# Fitting a nanobody to a YHS domain-containing protein

The site on this YHS domain-containing protein from Alphaproteobacteria poses a mixed chemical problem. Aromatic and aliphatic side chains, spread over helices and loops, lie close to charged and polar ones, so a binder has to cover greasy surface while leaving the polar groups access to water or a partner. The binder here is a 124-residue nanobody. All the structures and binding effects described are computed, and none is measured.

Target sequence: MRSLFLRLTSLALLAAPLPAAAQAANSPAPEISVEADHLAARGYDVTAYFLQGRPLRGSKAHQTQYKGATWQFASAAALAKFKADPAVYEPQFGGYCAWAVSQGYIAPGDPEQWKIVDGKLYLNFNARAKELWEADQDDAIRRGQANWPKVLTNNQNN

Starting nanobody: QVQLVESGGGLVQAGGSLTLSCVASGRTLRVLNMGWFRQAPGKEREFVAAINLVFGPTNYADSVKGRFTISRDDAKNTVYLQMNSLKPEETAVYYCAAFRRTPRLTSVSQVDYWGQGTQVTVSS

Structure prediction before any mutation:
Amino acid sequence: MRSLFLRLTSLALLAAPLPAAAQAANSPAPEISVEADHLAARGYDVTAYFLQGRPLRGSKAHQTQYKGATWQFASAAALAKFKADPAVYEPQFGGYCAWAVSQGYIAPGDPEQWKIVDGKLYLNFNARAKELWEADQDDAIRRGQANWPKVLTNNQNN
Amino acid sequence: QVQLVESGGGLVQAGGSLTLSCVASGRTLRVLNMGWFRQAPGKEREFVAAINLVFGPTNYADSVKGRFTISRDDAKNTVYLQMNSLKPEETAVYYCAAFRRTPRLTSVSQVDYWGQGTQVTVSS
Repeated sequence: MRSLFLRLTSLALLAAPLPAAAQAANSPAPEISVEADHLAARGYDVTAYFLQGRPLRGSKAHQTQYKGATWQFASAAALAKFKADPAVYEPQFGGYCAWAVSQGYIAPGDPEQWKIVDGKLYLNFNARAKELWEADQDDAIRRGQANWPKVLTNNQNN
Repeated sequence: QVQLVESGGGLVQAGGSLTLSCVASGRTLRVLNMGWFRQAPGKEREFVAAINLVFGPTNYADSVKGRFTISRDDAKNTVYLQMNSLKPEETAVYYCAAFRRTPRLTSVSQVDYWGQGTQVTVSS
């Protein structure tokens, strides 16, 4: 005599996550372009474009959260500079392809496909996108500014 | 100005395969998509497949998905259509198409440049 202990079976009742394509179609894209690793600019140190004039990889040792993304830096000094004024160093258009944004949609930016124009960092998807962007750069910047941040909402671009 | 030249058309038995090629020349920087349309006798020109030349995504008509593959060779400014498991109803003139924008790629009216067409004949 004693006592039924109910076994709590953890039934992992999980609603199956929506397919990635359906989730992208139903919700706004993130303000910062990230991949599955949640890294802005694929973990490149965005201060390096301004301070060293070249792409440079960051590390987990020097990282921070900003606008819902993880940002990595090559040194504590670079991290400190970013934290003091992120707007100086963050890429325009969330680090999405500047040419795609000028055309009214988004694509990832490649940290190796970069340019600074009037003190502002732009990334493009590949060499072809960068060439297209540069061919009409002033107008592409103006169009990109007009489309941003509305371009993050899939329904408004269709 | 952009010129498109198709090749690779011909006669093939049902269930067979054929590869079409389209070479683009001229001012091709702003050609953002290329693709294929076809026109069977007595029918309107219809979309078959397209590829985005900047980002790479492909699009196919439902009737050809899984049998046709569009691809490109950037060095040759050439787009290919691999057609497998061909059906008699796919007998048509196949046209290369180029778009200076990324529009609704199924729309004939949004094509900026056409090739002359290449005949594909699928016999029973």

Numbering runs sequentially along each chain, with no antibody numbering scheme. The starting model has CDR1 lying along the target helix that carries R128, E131 and L132, while CDR2 reaches the surface around the target's W99. Each trial makes replacements in the baseline, meaning the best design so far, and is judged against it.

## Trial 1: L32I

The binder's L32, in CDR1, rests against the target's W99 and L132. In this binder, L32I is predicted to boost binding, and it enters the baseline.

Isoleucine keeps the same partners, and over in CDR3 the binder's P103 picks up the target's Q156. Leucine and isoleucine are isomers, so any local benefit probably comes from shape: branching closer to the backbone may fit this hydrophobic surface better or steady the loop.

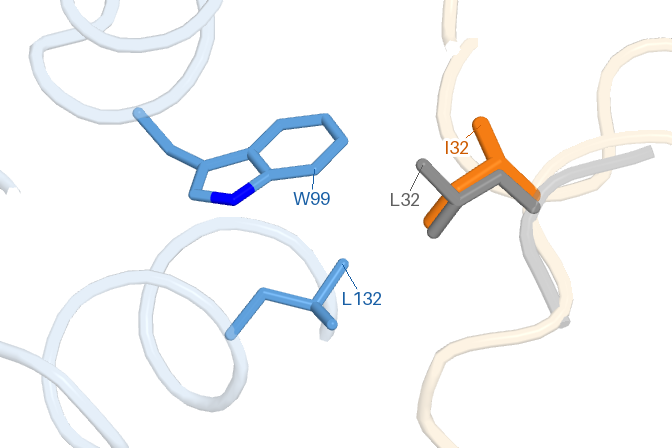
L32I beside the target's W99 and L132, with the old side chain gray, the new one orange and target residues blue. Each close-up shows one of several predicted models, with close polar atoms joined by dashes; some don't hold up in repeat predictions, and the text doesn't count them.

## Trial 2: I32Y

This trial puts a tyrosine where the binder's I32 meets the target's W99 and L132. The binder with I32Y should bind far less avidly than the baseline, according to the model, so isoleucine stays.

Tyrosine still reaches both residues, but the pose shifts. The binder's L29 leaves the target's E131, and the backbone of its V31 loses a hydrogen bond to the target's R128. The ring seems too bulky for a space that takes leucine or isoleucine, and the neighboring residues pay for it.

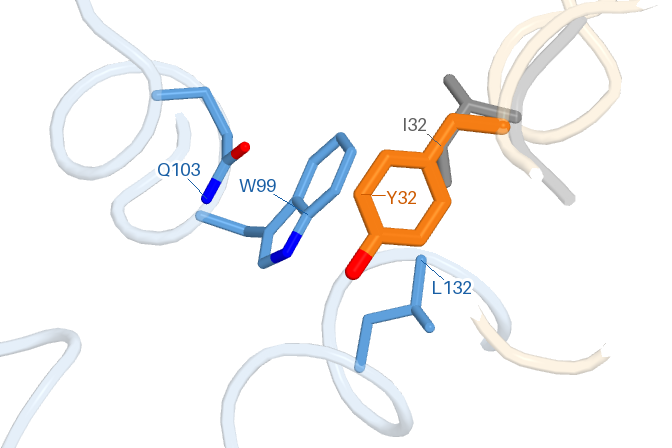
I32Y with the target's W99, Q103 and L132.

## Trial 3: R30W+L53H

The binder's R30, in CDR1, forms a salt bridge with the target's D136, while L53, in CDR2, only grazes the target's R128. With R30W+L53H, predicted binding goes down sharply, and neither replacement is kept.

The variant cannot be placed reliably on the target, so there are no new contacts to read. Tryptophan gives up the salt bridge and histidine sets a polar ring near an arginine, but the damage cannot be assigned to either one.

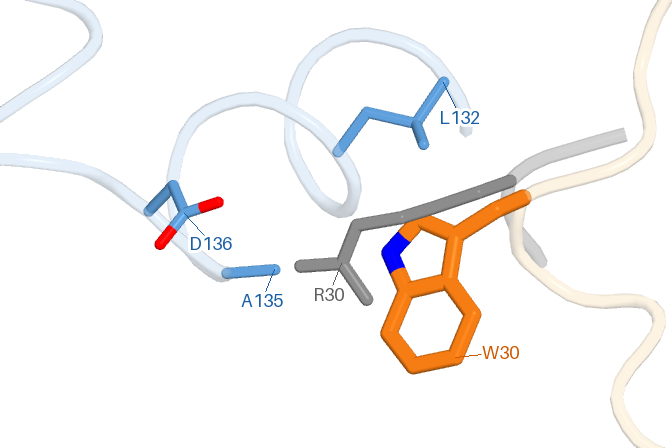
R30W, with the variant laid onto the earlier pose, near the target's L132, A135 and D136.

## Trial 4: L29K

In CDR1, the binder's L29 lies against the target's E131 and L132, and its backbone hydrogen-bonds to the target's R128. L29K greatly reduces predicted binding, and the baseline keeps leucine.

Lysine preserves the backbone bond and even makes a salt bridge with E131. However, it gives up L132, and the binder's V54 and F55 both come away from the target's W99. An exposed ion pair competes with water, and here it is probably poor compensation for lost hydrophobic packing.

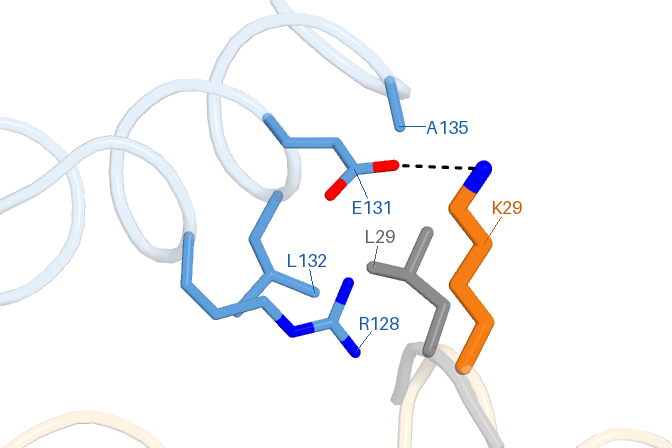
L29K among the target's R128, E131, L132 and A135.

## Trial 5: R30D+V54L

The binder's R30 pairs with the target's D136. Its V54, in CDR2, nestles among the target's W99, R128 and A129, with a backbone hydrogen bond to N126. The binder with R30D+V54L is expected to bind much less avidly than the baseline, and the pair is dropped.

No dependable pose emerges. Aspartate would face a like charge on D136, and leucine may be too long for the recess that holds valine. Either or both could be responsible.

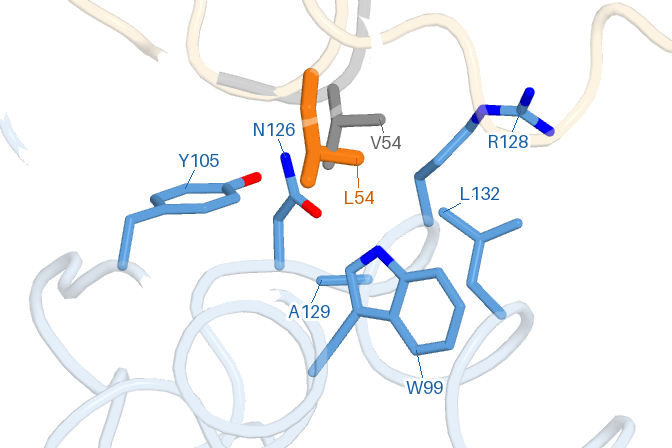
V54L surrounded by the target's W99, Y105, N126, R128, A129 and L132.

## Trial 6: T28P

In the baseline, the binder's T28 in CDR1 only brushes the target's R128. With T28P, computed binding falls steeply, so threonine remains.

Proline makes no persistent contact with the target. Elsewhere, the binder's R30 loses its salt bridge to the target's D136, and its P103 loses the target's Q156. Proline restricts the backbone and lacks an amide hydrogen, so it probably distorts CDR1. A residue with little direct contact can still matter to the shape of its loop.

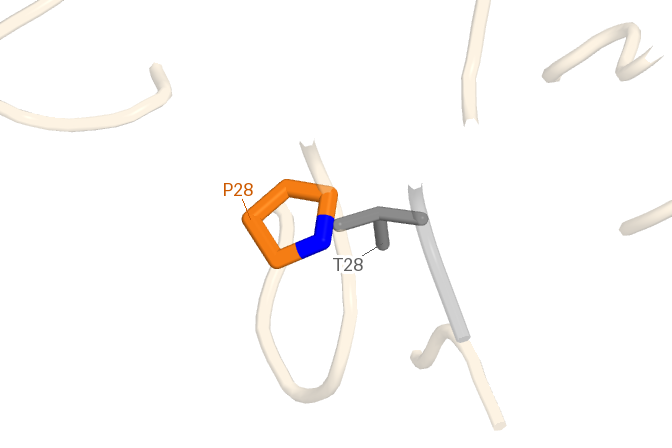
T28P, with no target residue close enough to be drawn.

## Trial 7: R30Y

Here the binder's R30, the partner of the target's D136, is replaced on its own. In this binder, R30Y does not appreciably alter predicted binding, and the baseline retains arginine.

Tyrosine gives up the salt bridge and leans on the target's L132 instead, apparently an even trade. The bridge is therefore dispensable in the model, and its loss alone is unlikely to explain trials 3 and 5, although tryptophan and aspartate may bring problems of their own.

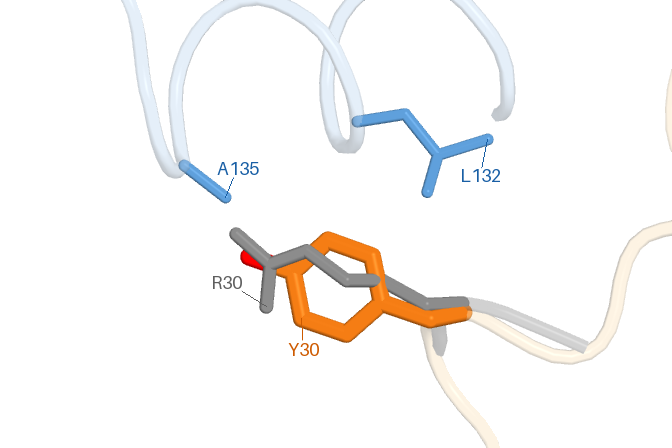
R30Y near the target's L132 and A135, with the old binder laid onto the new pose.

## Trial 8: F55K

The ring of the binder's F55, in CDR2, sits in a hollow lined by the target's C97, W99, Y105, A107 and F125. The binder with F55K is predicted to bind far less avidly than the baseline, and phenylalanine stays.

The model no longer settles on a trustworthy complex. A flexible lysine probably cannot fill the space as a flat ring does, and burying its charge in this largely nonpolar lining would be costly.

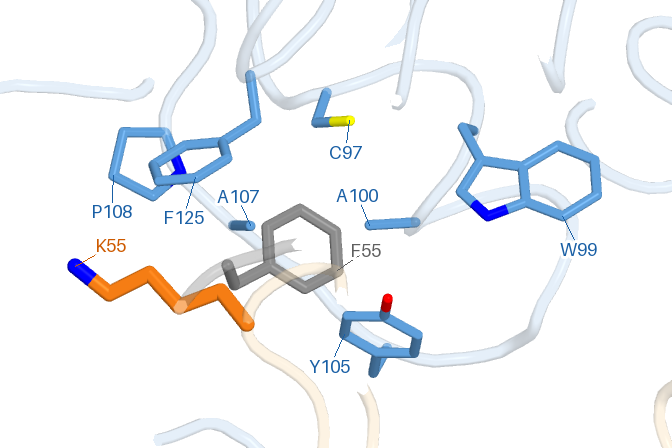
F55K at the target's C97, W99, A100, Y105, A107, P108 and F125.

## Trial 9: L29A

This trial shortens the binder's L29, which covers the target's E131 and L132 and bonds to R128 through its backbone. With L29A, predicted binding drops severely, and the replacement is discarded.

The variant has no convincing placement on the target. Alanine could in principle make the same backbone bond, which points to the missing side chain. Together with L29K, this suggests that the position needs nonpolar bulk against the helix.

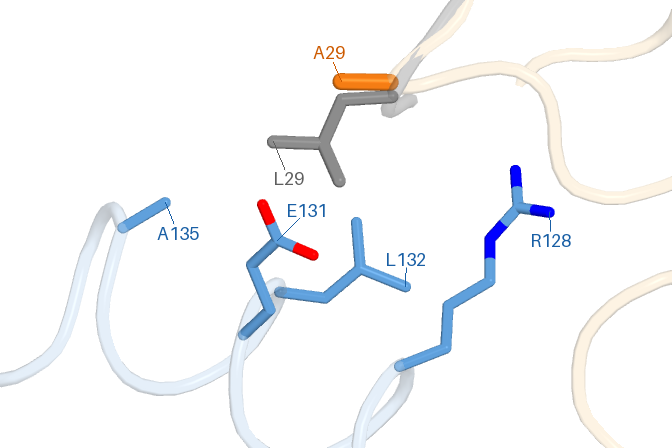
L29A, with the variant laid onto the earlier pose, beside the target's R128, E131, L132 and A135.

## Trial 10: L53T+T102V

The binder's L53 makes only glancing contact with the target's R128, while its T102, in CDR3, lies against the target's W99, Q103 and Y105. L53T+T102V strengthens predicted binding, and both replacements are carried forward.

T53 now hydrogen-bonds to R128 through both backbone and side chain. V102 keeps its predecessor's partners, with a methyl in place of the hydroxyl, which plausibly suits the aromatic neighbors. The binder's F55 gains the target's A100 but loses Y105, and its P103 loses the target's Q156. The binder's framework residue R72 also comes close to R128, a like charge. Both replacements make chemical sense, but neither is tested alone, so the credit belongs to the pair.

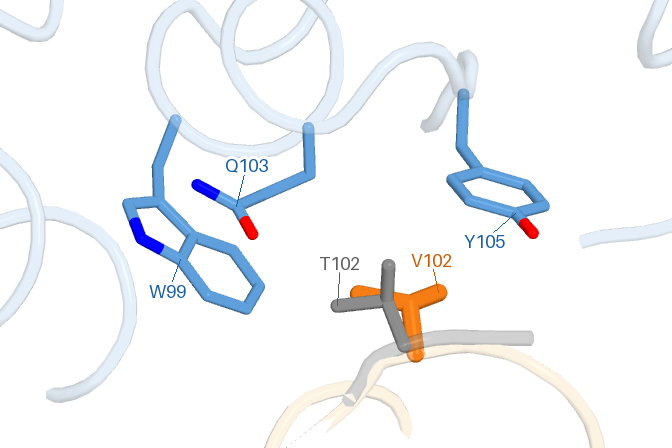
T102V against the target's W99, Q103 and Y105.

## Trial 11: P103K

The binder's P103, in CDR3, now rests on the target's Y105. The binder with P103K should, by prediction, bind more avidly than the baseline, and it becomes the new baseline.

The lysine itself scarcely reaches the target's Q156, so its own contacts do not explain the gain. Around it, the binder's F55 engages the target's C97 and Y105, and its V102 trades the target's W99 for Q156. The binder's T53 loses its backbone bond to R128 but keeps the side-chain one. Removing the proline may let CDR3 relax and its neighbors seat better.

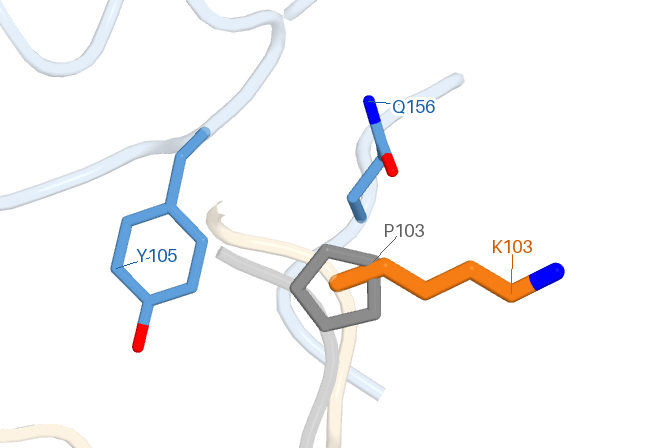
P103K with the target's Y105 and Q156.

## Trial 12: N52V+V102L

The binder's N52, in CDR2, just skims the target's Y105, and its V102 contacts the target's Q103, Y105 and Q156. With N52V+V102L, modelled binding goes down substantially, and neither replacement is adopted.

V52 has no lasting target contact. L102 keeps Q103 and Y105 and adds a backbone hydrogen bond to the latter, but the pose shifts and the binder's F55 loses the target's C97 and Y105. The longer leucine may push the binder aside, or asparagine may have been supporting CDR2; the trial cannot separate the two.

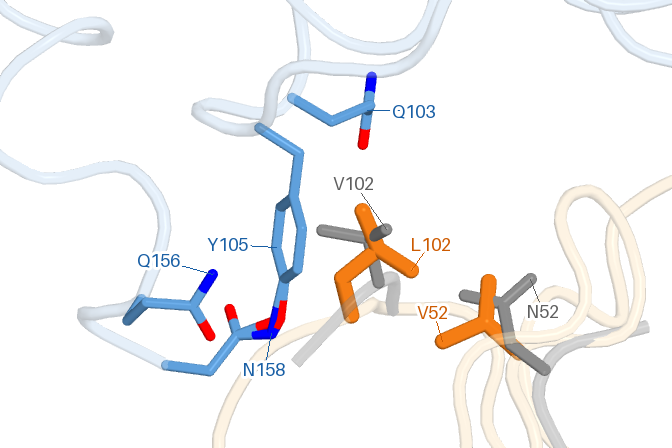
N52V+V102L, with the target's Q103, Y105, Q156 and N158.

## Trial 13: V54S

The binder's V54 fits among the target's W99, R128, A129 and L132, with its backbone bonded to N126. In this binder, V54S is predicted to reduce binding drastically, so valine stays.

No well-defined pose is found. Serine is smaller and polar, and would probably leave the recess underfilled, with a hydroxyl facing nonpolar walls.

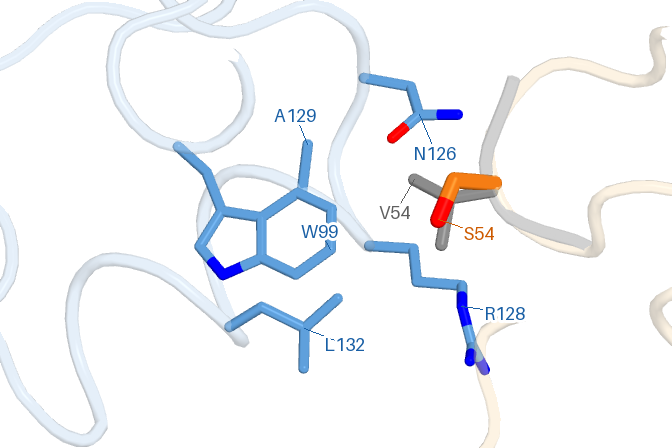
V54S, with the variant laid onto the earlier pose, among the target's W99, N126, R128, A129 and L132.

## Trial 14: V54E

Glutamate now takes the place of the same valine, between the target's W99 and the helix bearing R128. The binder with V54E is expected to bind far less avidly than the baseline, which again keeps valine.

The nanobody adopts a different pose. E54 hydrogen-bonds to W99 and lies against it and L132, but makes no salt bridge with R128 and loses the backbone bond to N126. Taken with serine and, less cleanly, leucine, this suggests a recess that selects for both compact size and nonpolar character.

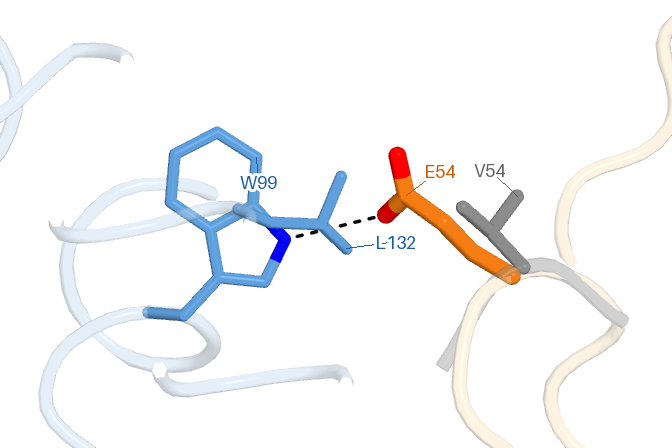
V54E by the target's W99 and L132, with the old binder laid onto the new pose.

## Trial 15: F55L

The binder's F55 at this stage touches the target's C97, W99, A100, Y105, A107 and F125. With F55L, predicted binding declines steeply, and phenylalanine is retained.

Leucine reaches only W99 and F125. The binder's T28 gains a backbone bond to the target's R128, and its V102 returns from the target's Q156 to W99, but these changes evidently do not compensate. Since leucine falls short as well as lysine, hydrophobicity alone seems insufficient, and the hollow probably needs the breadth of a ring.

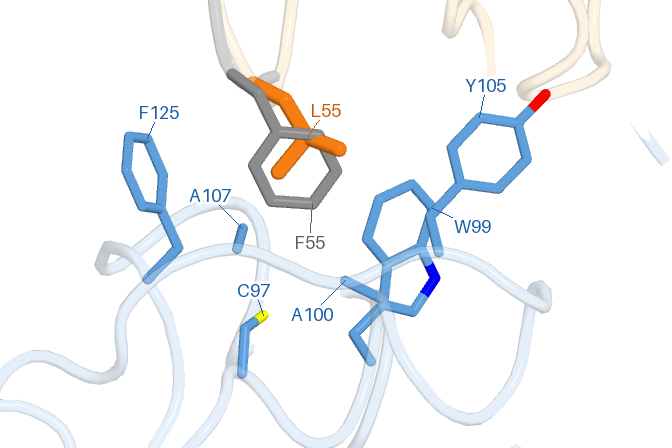
F55L with the target's C97, W99, A100, Y105, A107 and F125.

## The resulting design

The best design is the one from trial 11, carrying L32I+L53T+T102V+P103K. It is predicted to bind far better than the starting nanobody, and its interface is modelled with confidence.

Final nanobody: QVQLVESGGGLVQAGGSLTLSCVASGRTLRVINMGWFRQAPGKEREFVAAINTVFGPTNYADSVKGRFTISRDDAKNTVYLQMNSLKPEETAVYYCAAFRRVKRLTSVSQVDYWGQGTQVTVSS

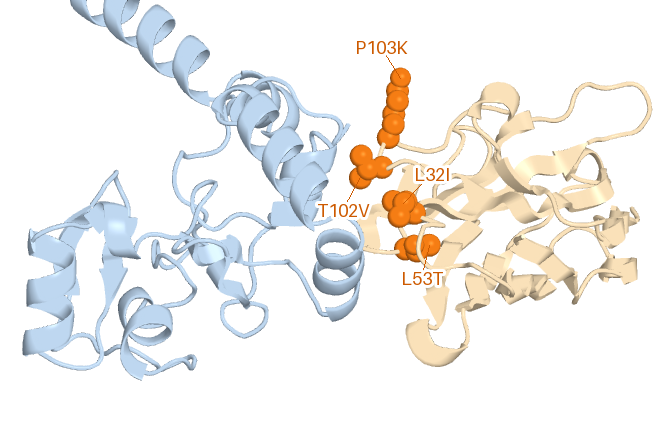
The whole final complex, with the target pale blue, the binder pale orange and the side chains that differ from the start as orange spheres.

## What this target wants from a binder

The predictions favor a closely fitted hydrophobic center. On the binder, that means phenylalanine at 55 for the hollow around the target's W99, Y105 and F125, and compact valine at 54 between W99 and the neighboring helix. It also means isoleucine at 32 against W99 and L132, and leucine at 29 over E131 and L132.

Around this center, the favored design hydrogen-bonds to the target's R128 through the backbones of binder residues 29 and 31, and to N126 through the backbone of 54. Threonine at 53, which also bonds to R128, and valine at 102, against the target's Q103 and Y105, are favored as a pair. Lysine is preferred to proline at binder position 103, probably for indirect reasons, while position 30 accepts arginine or tyrosine.

The predictions argue against charge at binder positions 29, 54 and 55, smaller side chains at those same positions, a bulky ring at 32 and proline at 28. In these models, a new salt bridge or hydrogen bond does not make up for unseating the hydrophobic center.